# Mutating a nanobody against a bacterial SWIB domain-containing protein

Target sequence: MAKENSAFMKPLKVSPELAAIVGAGPMPRSEVVKKLWMYIKGDEYENDAGKKGSDLRKGPTLQDSKNKRNINADEALKKVFDGKAVVNMFEMTKLVSKHLS

Starting nanobody (VHH): QVQLVESGGGSVQAGGSLRLSCAASGNTSSIDAMGWFRQGPGKEREGVASIFTEPGIAYYTDSVKGRFTISQDNAKNTIYLQMNSLKPEDTAMYFCAGMRWKREGRRFTLTITYWGRGTQVTVSS

The site centred on the target's helical stretch from Arg29 to Met38, with Phe8, Met9, Met89 and Thr93 nearby. The nanobody reached it mainly through CDR2 and CDR3. Numbering runs sequentially along each chain and follows no antibody scheme.

All structures here were modelled, and every verdict on binding is a prediction drawn from the modelled interface, not a measurement. Each variant was built on the current lead, initially the starting nanobody, and compared with it.

## S50N

Ser50, in the nanobody's CDR2, rested against target Phe8. Changing it to asparagine was predicted to be neutral, so the mutation was not kept. Asn50 only grazed Phe8, and nanobody Arg103 lost its salt bridge to target Asp55. Neither contact seemed decisive here.

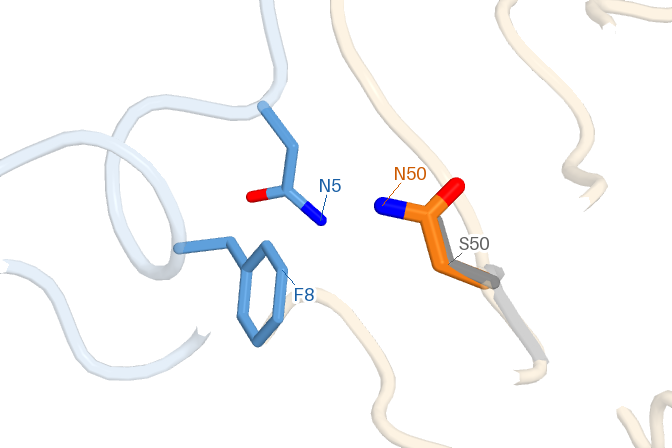
S50N beside target Asn5 and Phe8, with the old side chain in gray, the new one in orange and target residues in blue. Only one of the repeated predictions is pictured each time, with dashes for its possible hydrogen bonds; the text goes by what most predictions agree on, which may be fewer bonds.

## Y59F, W101E and R107L

In CDR2, Tyr59 lay against target Ala7, Phe8 and Arg29, hydrogen-bonding to the arginine. In CDR3, Trp101 covered target Ser30, Glu31 and Lys34, while Arg107 formed a salt bridge with Glu31.

Predicted affinity fell sharply, and no reliable pose emerged. Removing a positive charge and adding a negative one near target Glu31 may have hurt, but the three mutations could not be separated.

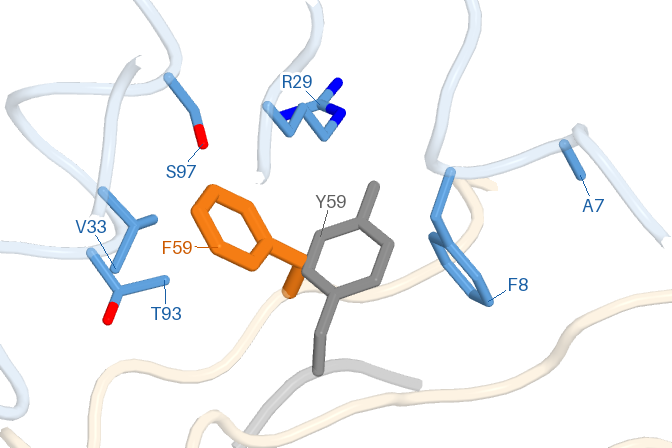
Y59F with target Ala7, Phe8, Arg29 and nearby residues.

## P55I and I112W

CDR2's Pro55 sat against target Trp37 and Met89, and CDR3's Ile112 against target Glu4 and Met9. The double mutant underperformed badly in silico. Both replacements added bulk, but without a trustworthy model of the complex, neither could be singled out.

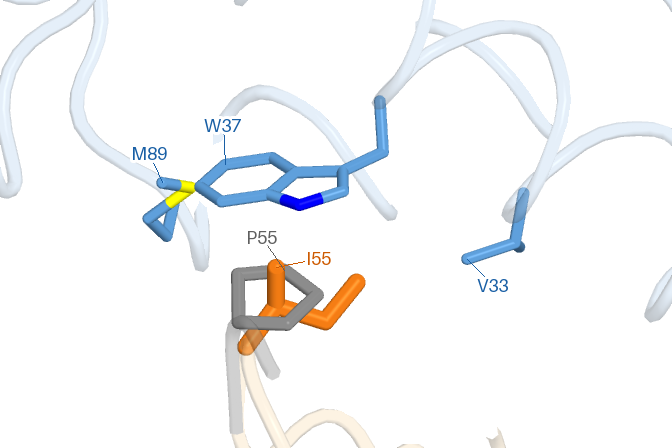
P55I near target Val33, Trp37 and Met89.

## R107L

This variant replaced only Arg107, the salt-bridge partner of target Glu31. The predicted effect was negative. Leucine hardly reached the glutamate and could not pair with its charge, which probably explained the loss.

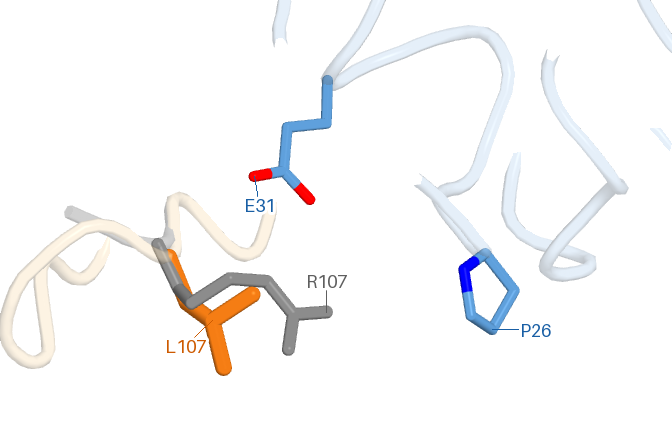
R107L beside target Pro26 and Glu31.

## F108R

Phe108 in CDR3 packed against target Glu31, Lys34, Lys35 and Met38, and its backbone hydrogen-bonded to Glu31. Arginine was predicted to destabilize the complex severely, and no dependable binding geometry was found. Lysine stems and methionine offer a greasy surface that suits a ring, whereas arginine would have brought positive charge next to two lysines.

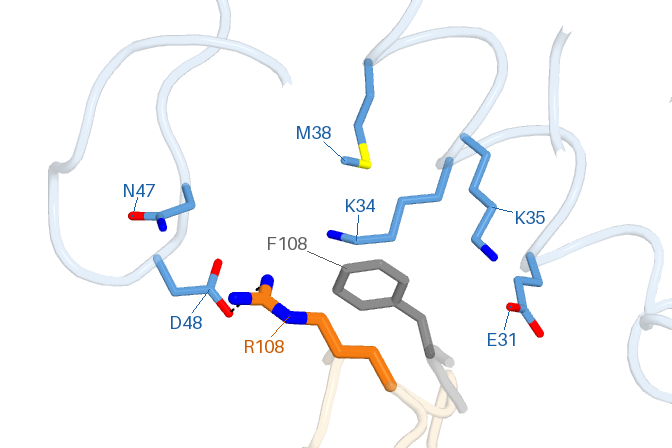
F108R among target Glu31, Lys34, Lys35 and Met38.

## A58T

Ala58 in CDR2 made no consistent contact with the target. With threonine there, predicted affinity was essentially unchanged, and the current lead stayed. Thr58 also remained clear of the target. Nanobody Arg107 gained a hydrogen bond to the backbone of target Pro26 and packing on Glu31, but also came near the like-charged Lys35.

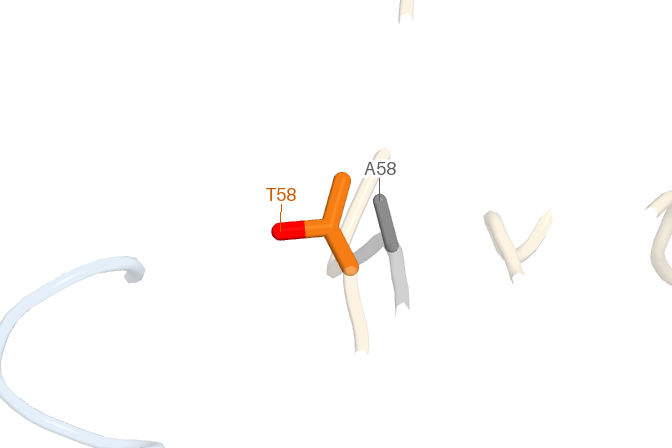
A58T, with no target residue close enough to draw.

## I57L and L110Y

Ile57 in CDR2 touched target Met89 and Thr93, while Leu110 in CDR3 touched target Phe8 and Ser30. Together the mutations were predicted to be strongly deleterious. Leu57 kept only Met89, and Tyr110 traded both of the old partners for target Met9. Either change in shape could have spoiled the fit.

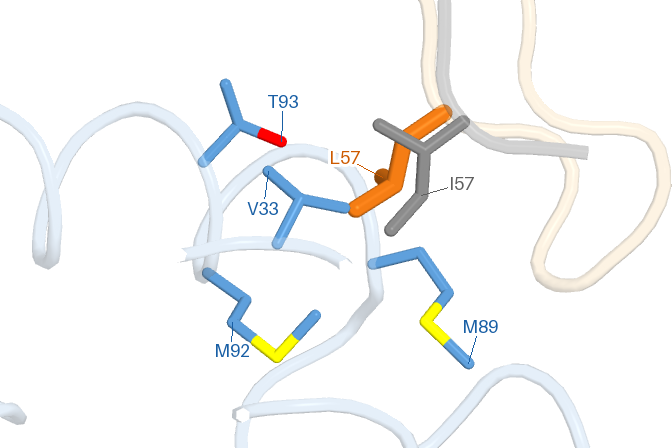
I57L with target Val33, Met89, Met92 and Thr93.

## P55V, Y59V and R106Y

Pro55 contacted target Trp37 and Met89, Tyr59 contacted Ala7, Phe8 and Arg29, and CDR3's Arg106 made a backbone hydrogen bond to target Lys35. This variant underperformed the current lead in silico.

Val55 retained only Trp37, Val59 lost Ala7 and the hydrogen bond to Arg29, and Tyr106 merely brushed Glu31 and Lys35. Nanobody Phe37 picked up target Phe8, but Phe52, Glu54 and Phe108 each lost a packing partner. The cost was probably spread across the interface.

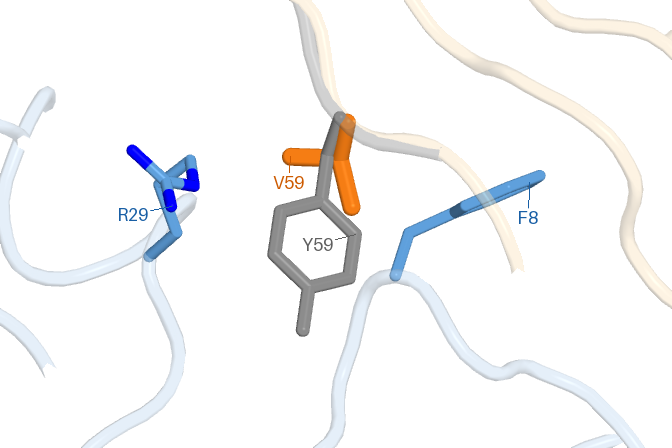
Y59V near target Phe8 and Arg29, with the old binder laid onto the new pose.

## Y59D

Here aspartate alone replaced Tyr59, which had packed on target Ala7, Phe8 and Arg29 and hydrogen-bonded to the last. Predicted affinity rose, and this variant became the current lead.

Asp59 still touched Phe8 and now formed a salt bridge with Arg29. The charge pair apparently outweighed the packing lost elsewhere: nanobody Phe52 and Leu110 both left target Phe8, and Leu110 loosened from Ser30.

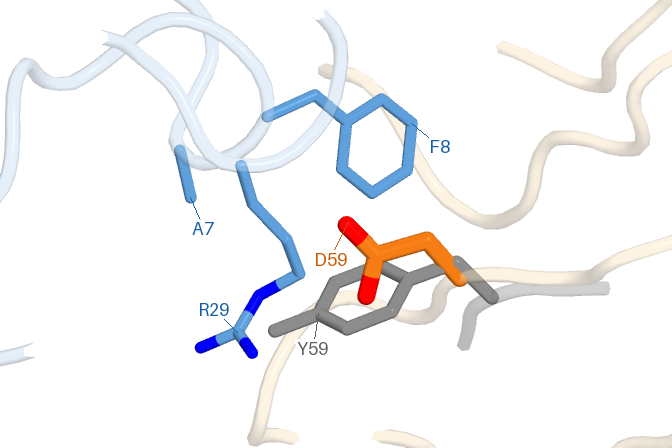
Y59D beside target Ala7, Phe8 and Arg29.

## W101H

Trp101 spread across target Ser30, Glu31 and Lys34. Histidine in its place was predicted to be deleterious, and the current lead kept tryptophan.

His101 hydrogen-bonded to the Ser30 backbone and still packed on Ser30 and Lys34, but lost Glu31. Nanobody Asp32 and Arg100 gained salt bridges to target Lys34 and Asp48, respectively, while Arg107 approached target Lys35. In this background, the new polar contacts seemingly did not repay the loss of the larger ring.

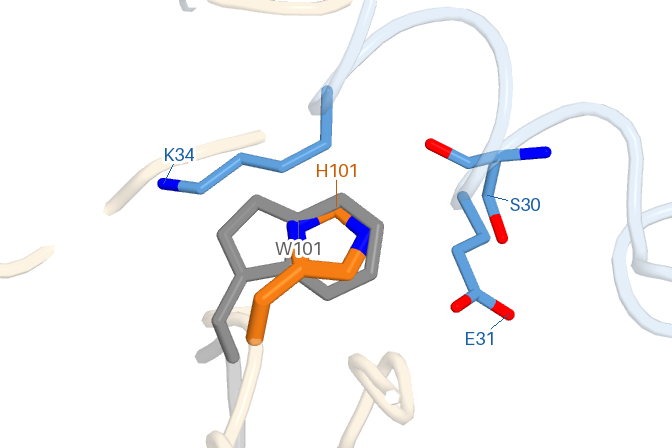
W101H against target Ser30, Glu31 and Lys34.

## D59E, W101S and L110I

Asp59 touched target Phe8 and paired with Arg29, Trp101 covered Ser30, Glu31 and Lys34, and Leu110 only skimmed Met9 and Ser30. The predicted effect of changing all three was strongly negative.

Glu59 preserved the salt bridge but lost Phe8, and Ile110 packed on Ser30. Ser101 contacted only Lys34, with a hydrogen bond. Removing the large ring was a plausible cause, though it was not isolated.

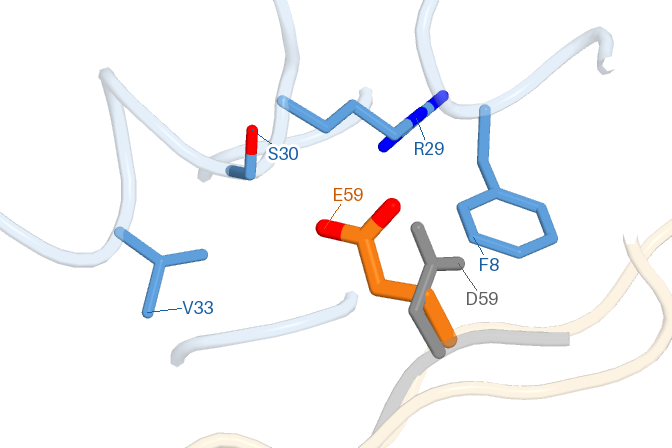
D59E with target Phe8, Arg29, Ser30 and Val33.

## F108Q

Glutamine replaced Phe108, whose ring lay on target Glu31, Lys34, Lys35 and Met38. Predicted affinity dropped steeply. Gln108 offered just a hydrogen bond to Lys34, and the nanobody's Arg103 and Arg106 lost their bonds to target Asp55 and Lys35. The ring probably helped hold that part of CDR3 in place.

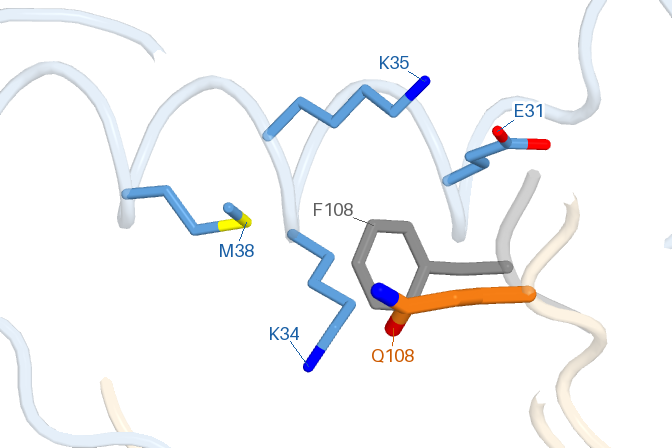
F108Q among target Glu31, Lys34, Lys35 and Met38.

## F52N, E54Y and W101Q

In CDR2, Phe52 packed on target Ser30 and Val33, while Glu54 touched Trp37 and formed a salt bridge with Lys41. Trp101 lay over target Ser30, Glu31 and Lys34. The combination was predicted to destabilize the complex substantially.

The pose shifted. Asn52 kept only Val33, Tyr54 stayed on Trp37 but exchanged the salt bridge for a hydrogen bond to target Gln63, and Gln101 bonded to the Ser30 backbone while losing Glu31. Nanobody Phe108 also lost its backbone bond to Glu31. No one mutation could be blamed.

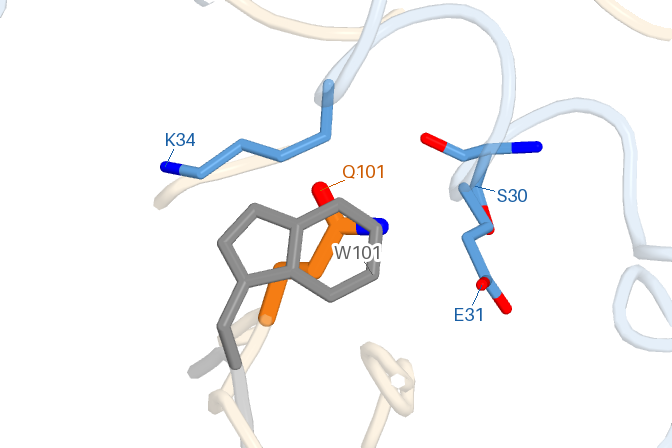
W101Q beside target Ser30, Glu31 and Lys34.

## L110N

Leu110 made only glancing contact with target Met9 and Ser30. The asparagine variant underperformed by a wide margin in silico. Asn110 brushed the same residues, and nanobody Arg107 moved near target Lys35, so the contacts did little to explain a drop this large. Leucine may have supported the shape of CDR3.

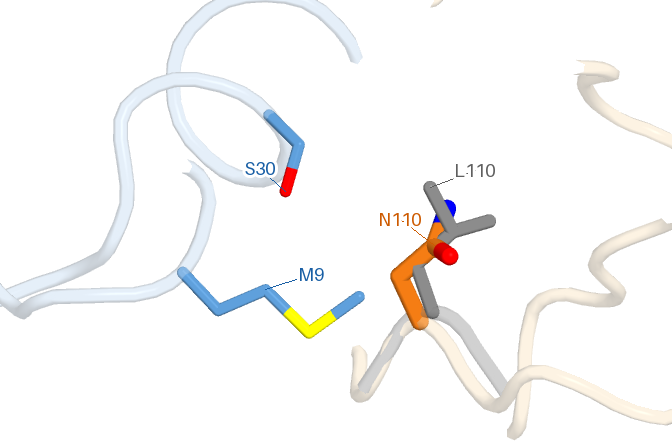
L110N near target Met9 and Ser30.

## P55F

Phenylalanine replaced Pro55, the neighbour of target Trp37 and Met89, and predicted affinity fell. Phe55 kept both partners and added target Val33, but nanobody Glu54 came away from Trp37. The rigid ring may have been an awkward fit despite its extra contact.

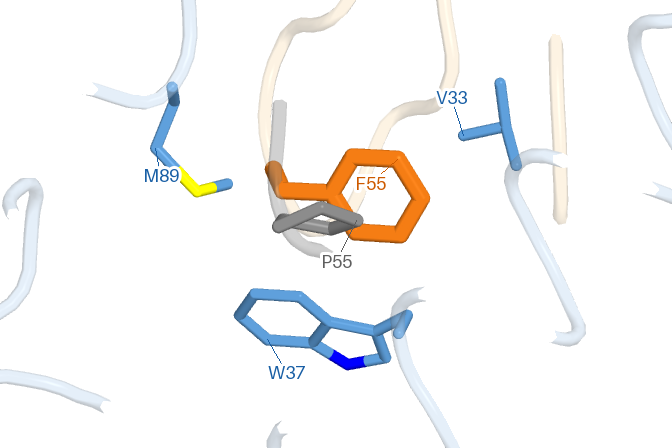
P55F against target Val33, Trp37 and Met89.

## F108L

This variant put leucine in place of Phe108, which spanned target Glu31, Lys34, Lys35 and Met38. The mutation was predicted to be deleterious, though less so than arginine or glutamine had been.

Leu108 retained the backbone hydrogen bond and most of the packing but fell short of Met38, and nanobody Arg103 lost target Asp55. Hydrophobic character apparently did part of the job, with the ring's reach doing the rest.

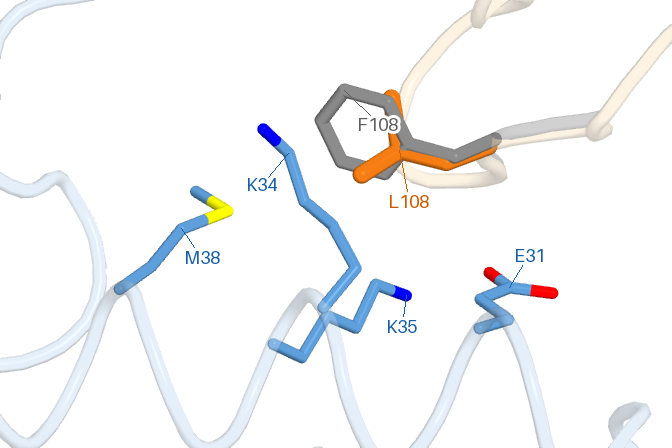
F108L with target Glu31, Lys34, Lys35 and Met38.

## P55I, I57M and W101H

In the current lead, Pro55 touched target Trp37 and Met89, Ile57 touched Val33 and Thr93, and Trp101 covered Ser30, Glu31 and Lys34. The triple mutant outperformed it in silico and took its place.

The pose shifted, with Ile55 nestling against target Val33, Leu36, Trp37 and Met92, and Met57 reaching Arg29, Val33, Thr93 and Val96. His101 hydrogen-bonded to the Ser30 backbone. Nanobody Asp32 paired with target Lys34, and framework Phe37 and Arg45 packed on target Glu4.

Since W101H alone had been unfavorable, fuller hydrophobic packing by CDR2 was a likely source of the gain. P55I had also appeared in a poor variant with I112W, however, so the credit belonged to the combination.

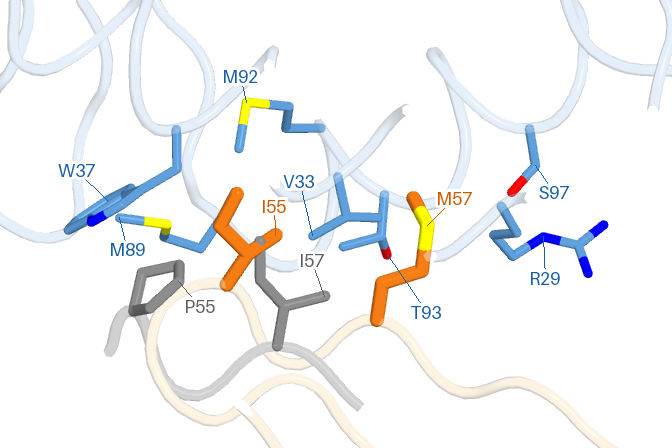
P55I and I57M among target Arg29, Val33, Trp37, Met89, Met92 and Thr93.

## D32E and F52D

Asp32 in CDR1 formed a salt bridge with target Lys34, and Phe52 packed on target Ser30 and Val33. The pair was predicted to be beneficial, and both mutations entered the current lead.

Glu32 kept the salt bridge, though it sat near the like-charged target Asp48, and Asp52 touched only Val33. Nanobody Arg45 took over a backbone hydrogen bond to target Glu4 from Gly47, while Phe37 and Thr109 gained target Ala7 and Met9, respectively. Extra negative charge may have suited a helix bearing Arg29 and Lys34, but the contacts gave no clear explanation.

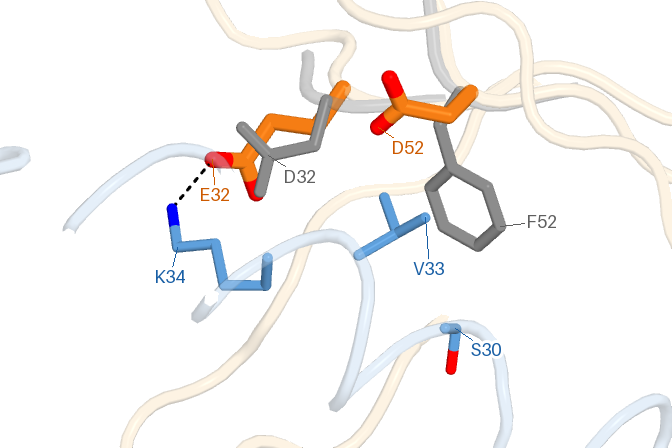
F52D and D32E near target Ser30, Val33 and Lys34.

## G56A and H101S

Gly56 in CDR2 lay just within reach of target Thr93, while His101 bonded to the target's Ser30 backbone and packed on Lys34. The predicted effect was large and negative, so neither mutation was kept.

Ala56 only grazed target Phe90 and Thr93, and Ser101 lost the hydrogen bond. Nanobody Ile55 also left target Leu36, and Phe37 left Ala7. Alanine may have strained the CDR2 turn, serine may have been too small, or both.

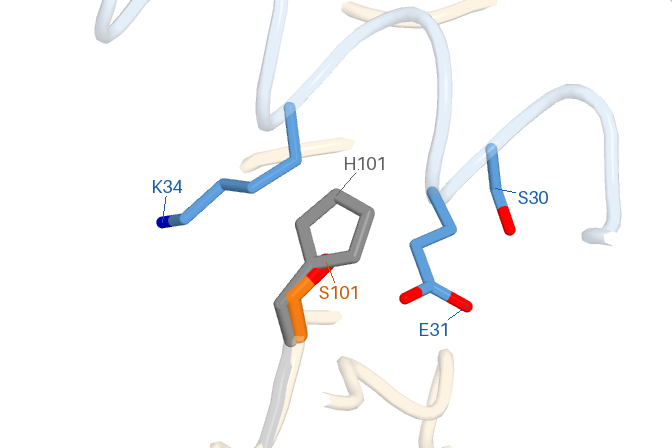
H101S beside target Ser30, Glu31 and Lys34.

## The resulting design

The best design carried D32E, F52D, P55I, I57M, Y59D and W101H. It far outperformed the starting nanobody in silico, and its interface was modelled with confidence.

Final sequence: QVQLVESGGGSVQAGGSLRLSCAASGNTSSIEAMGWFRQGPGKEREGVASIDTEIGMADYTDSVKGRFTISQDNAKNTIYLQMNSLKPEDTAMYFCAGMRHKREGRRFTLTITYWGRGTQVTVSS

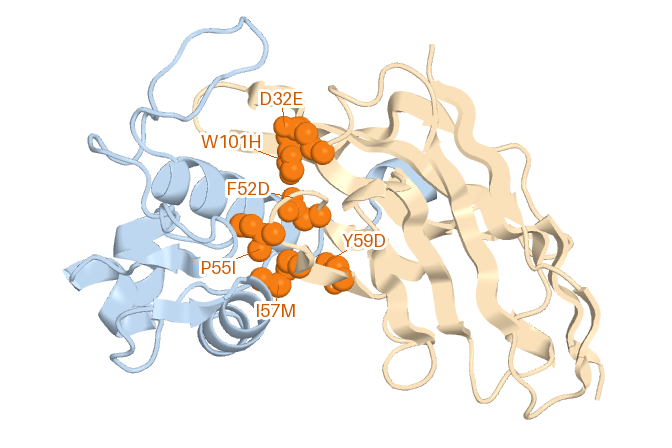
The final complex, with the target in pale blue, the binder in pale orange and side chains that differ from the start as orange spheres.

## What this target wants from a binder

The predictions favored phenylalanine at nanobody position 108, lying across target Glu31, Lys34, Lys35 and Met38. They also favored two charge pairs, each supported by a single mutation: nanobody Asp59 with target Arg29, and nanobody Arg107 with target Glu31.

The target's hydrophobic patch around Val33, Leu36, Trp37, Met92 and Val96 was best served by nanobody Ile55 and Met57, accompanied by His101 against target Ser30 and Lys34. Acidic residues at nanobody positions 32 and 52 helped as a pair. These groups are best carried over intact, since their members were not shown to help individually.

The models argued against polar or charged side chains at nanobody position 108, phenylalanine at 55, and replacing Leu110, however light its contacts looked. Serine at 101 appeared only in poor variants, although always alongside other mutations. Positions 50 and 58 tolerated the modest changes tried, with no predicted gain.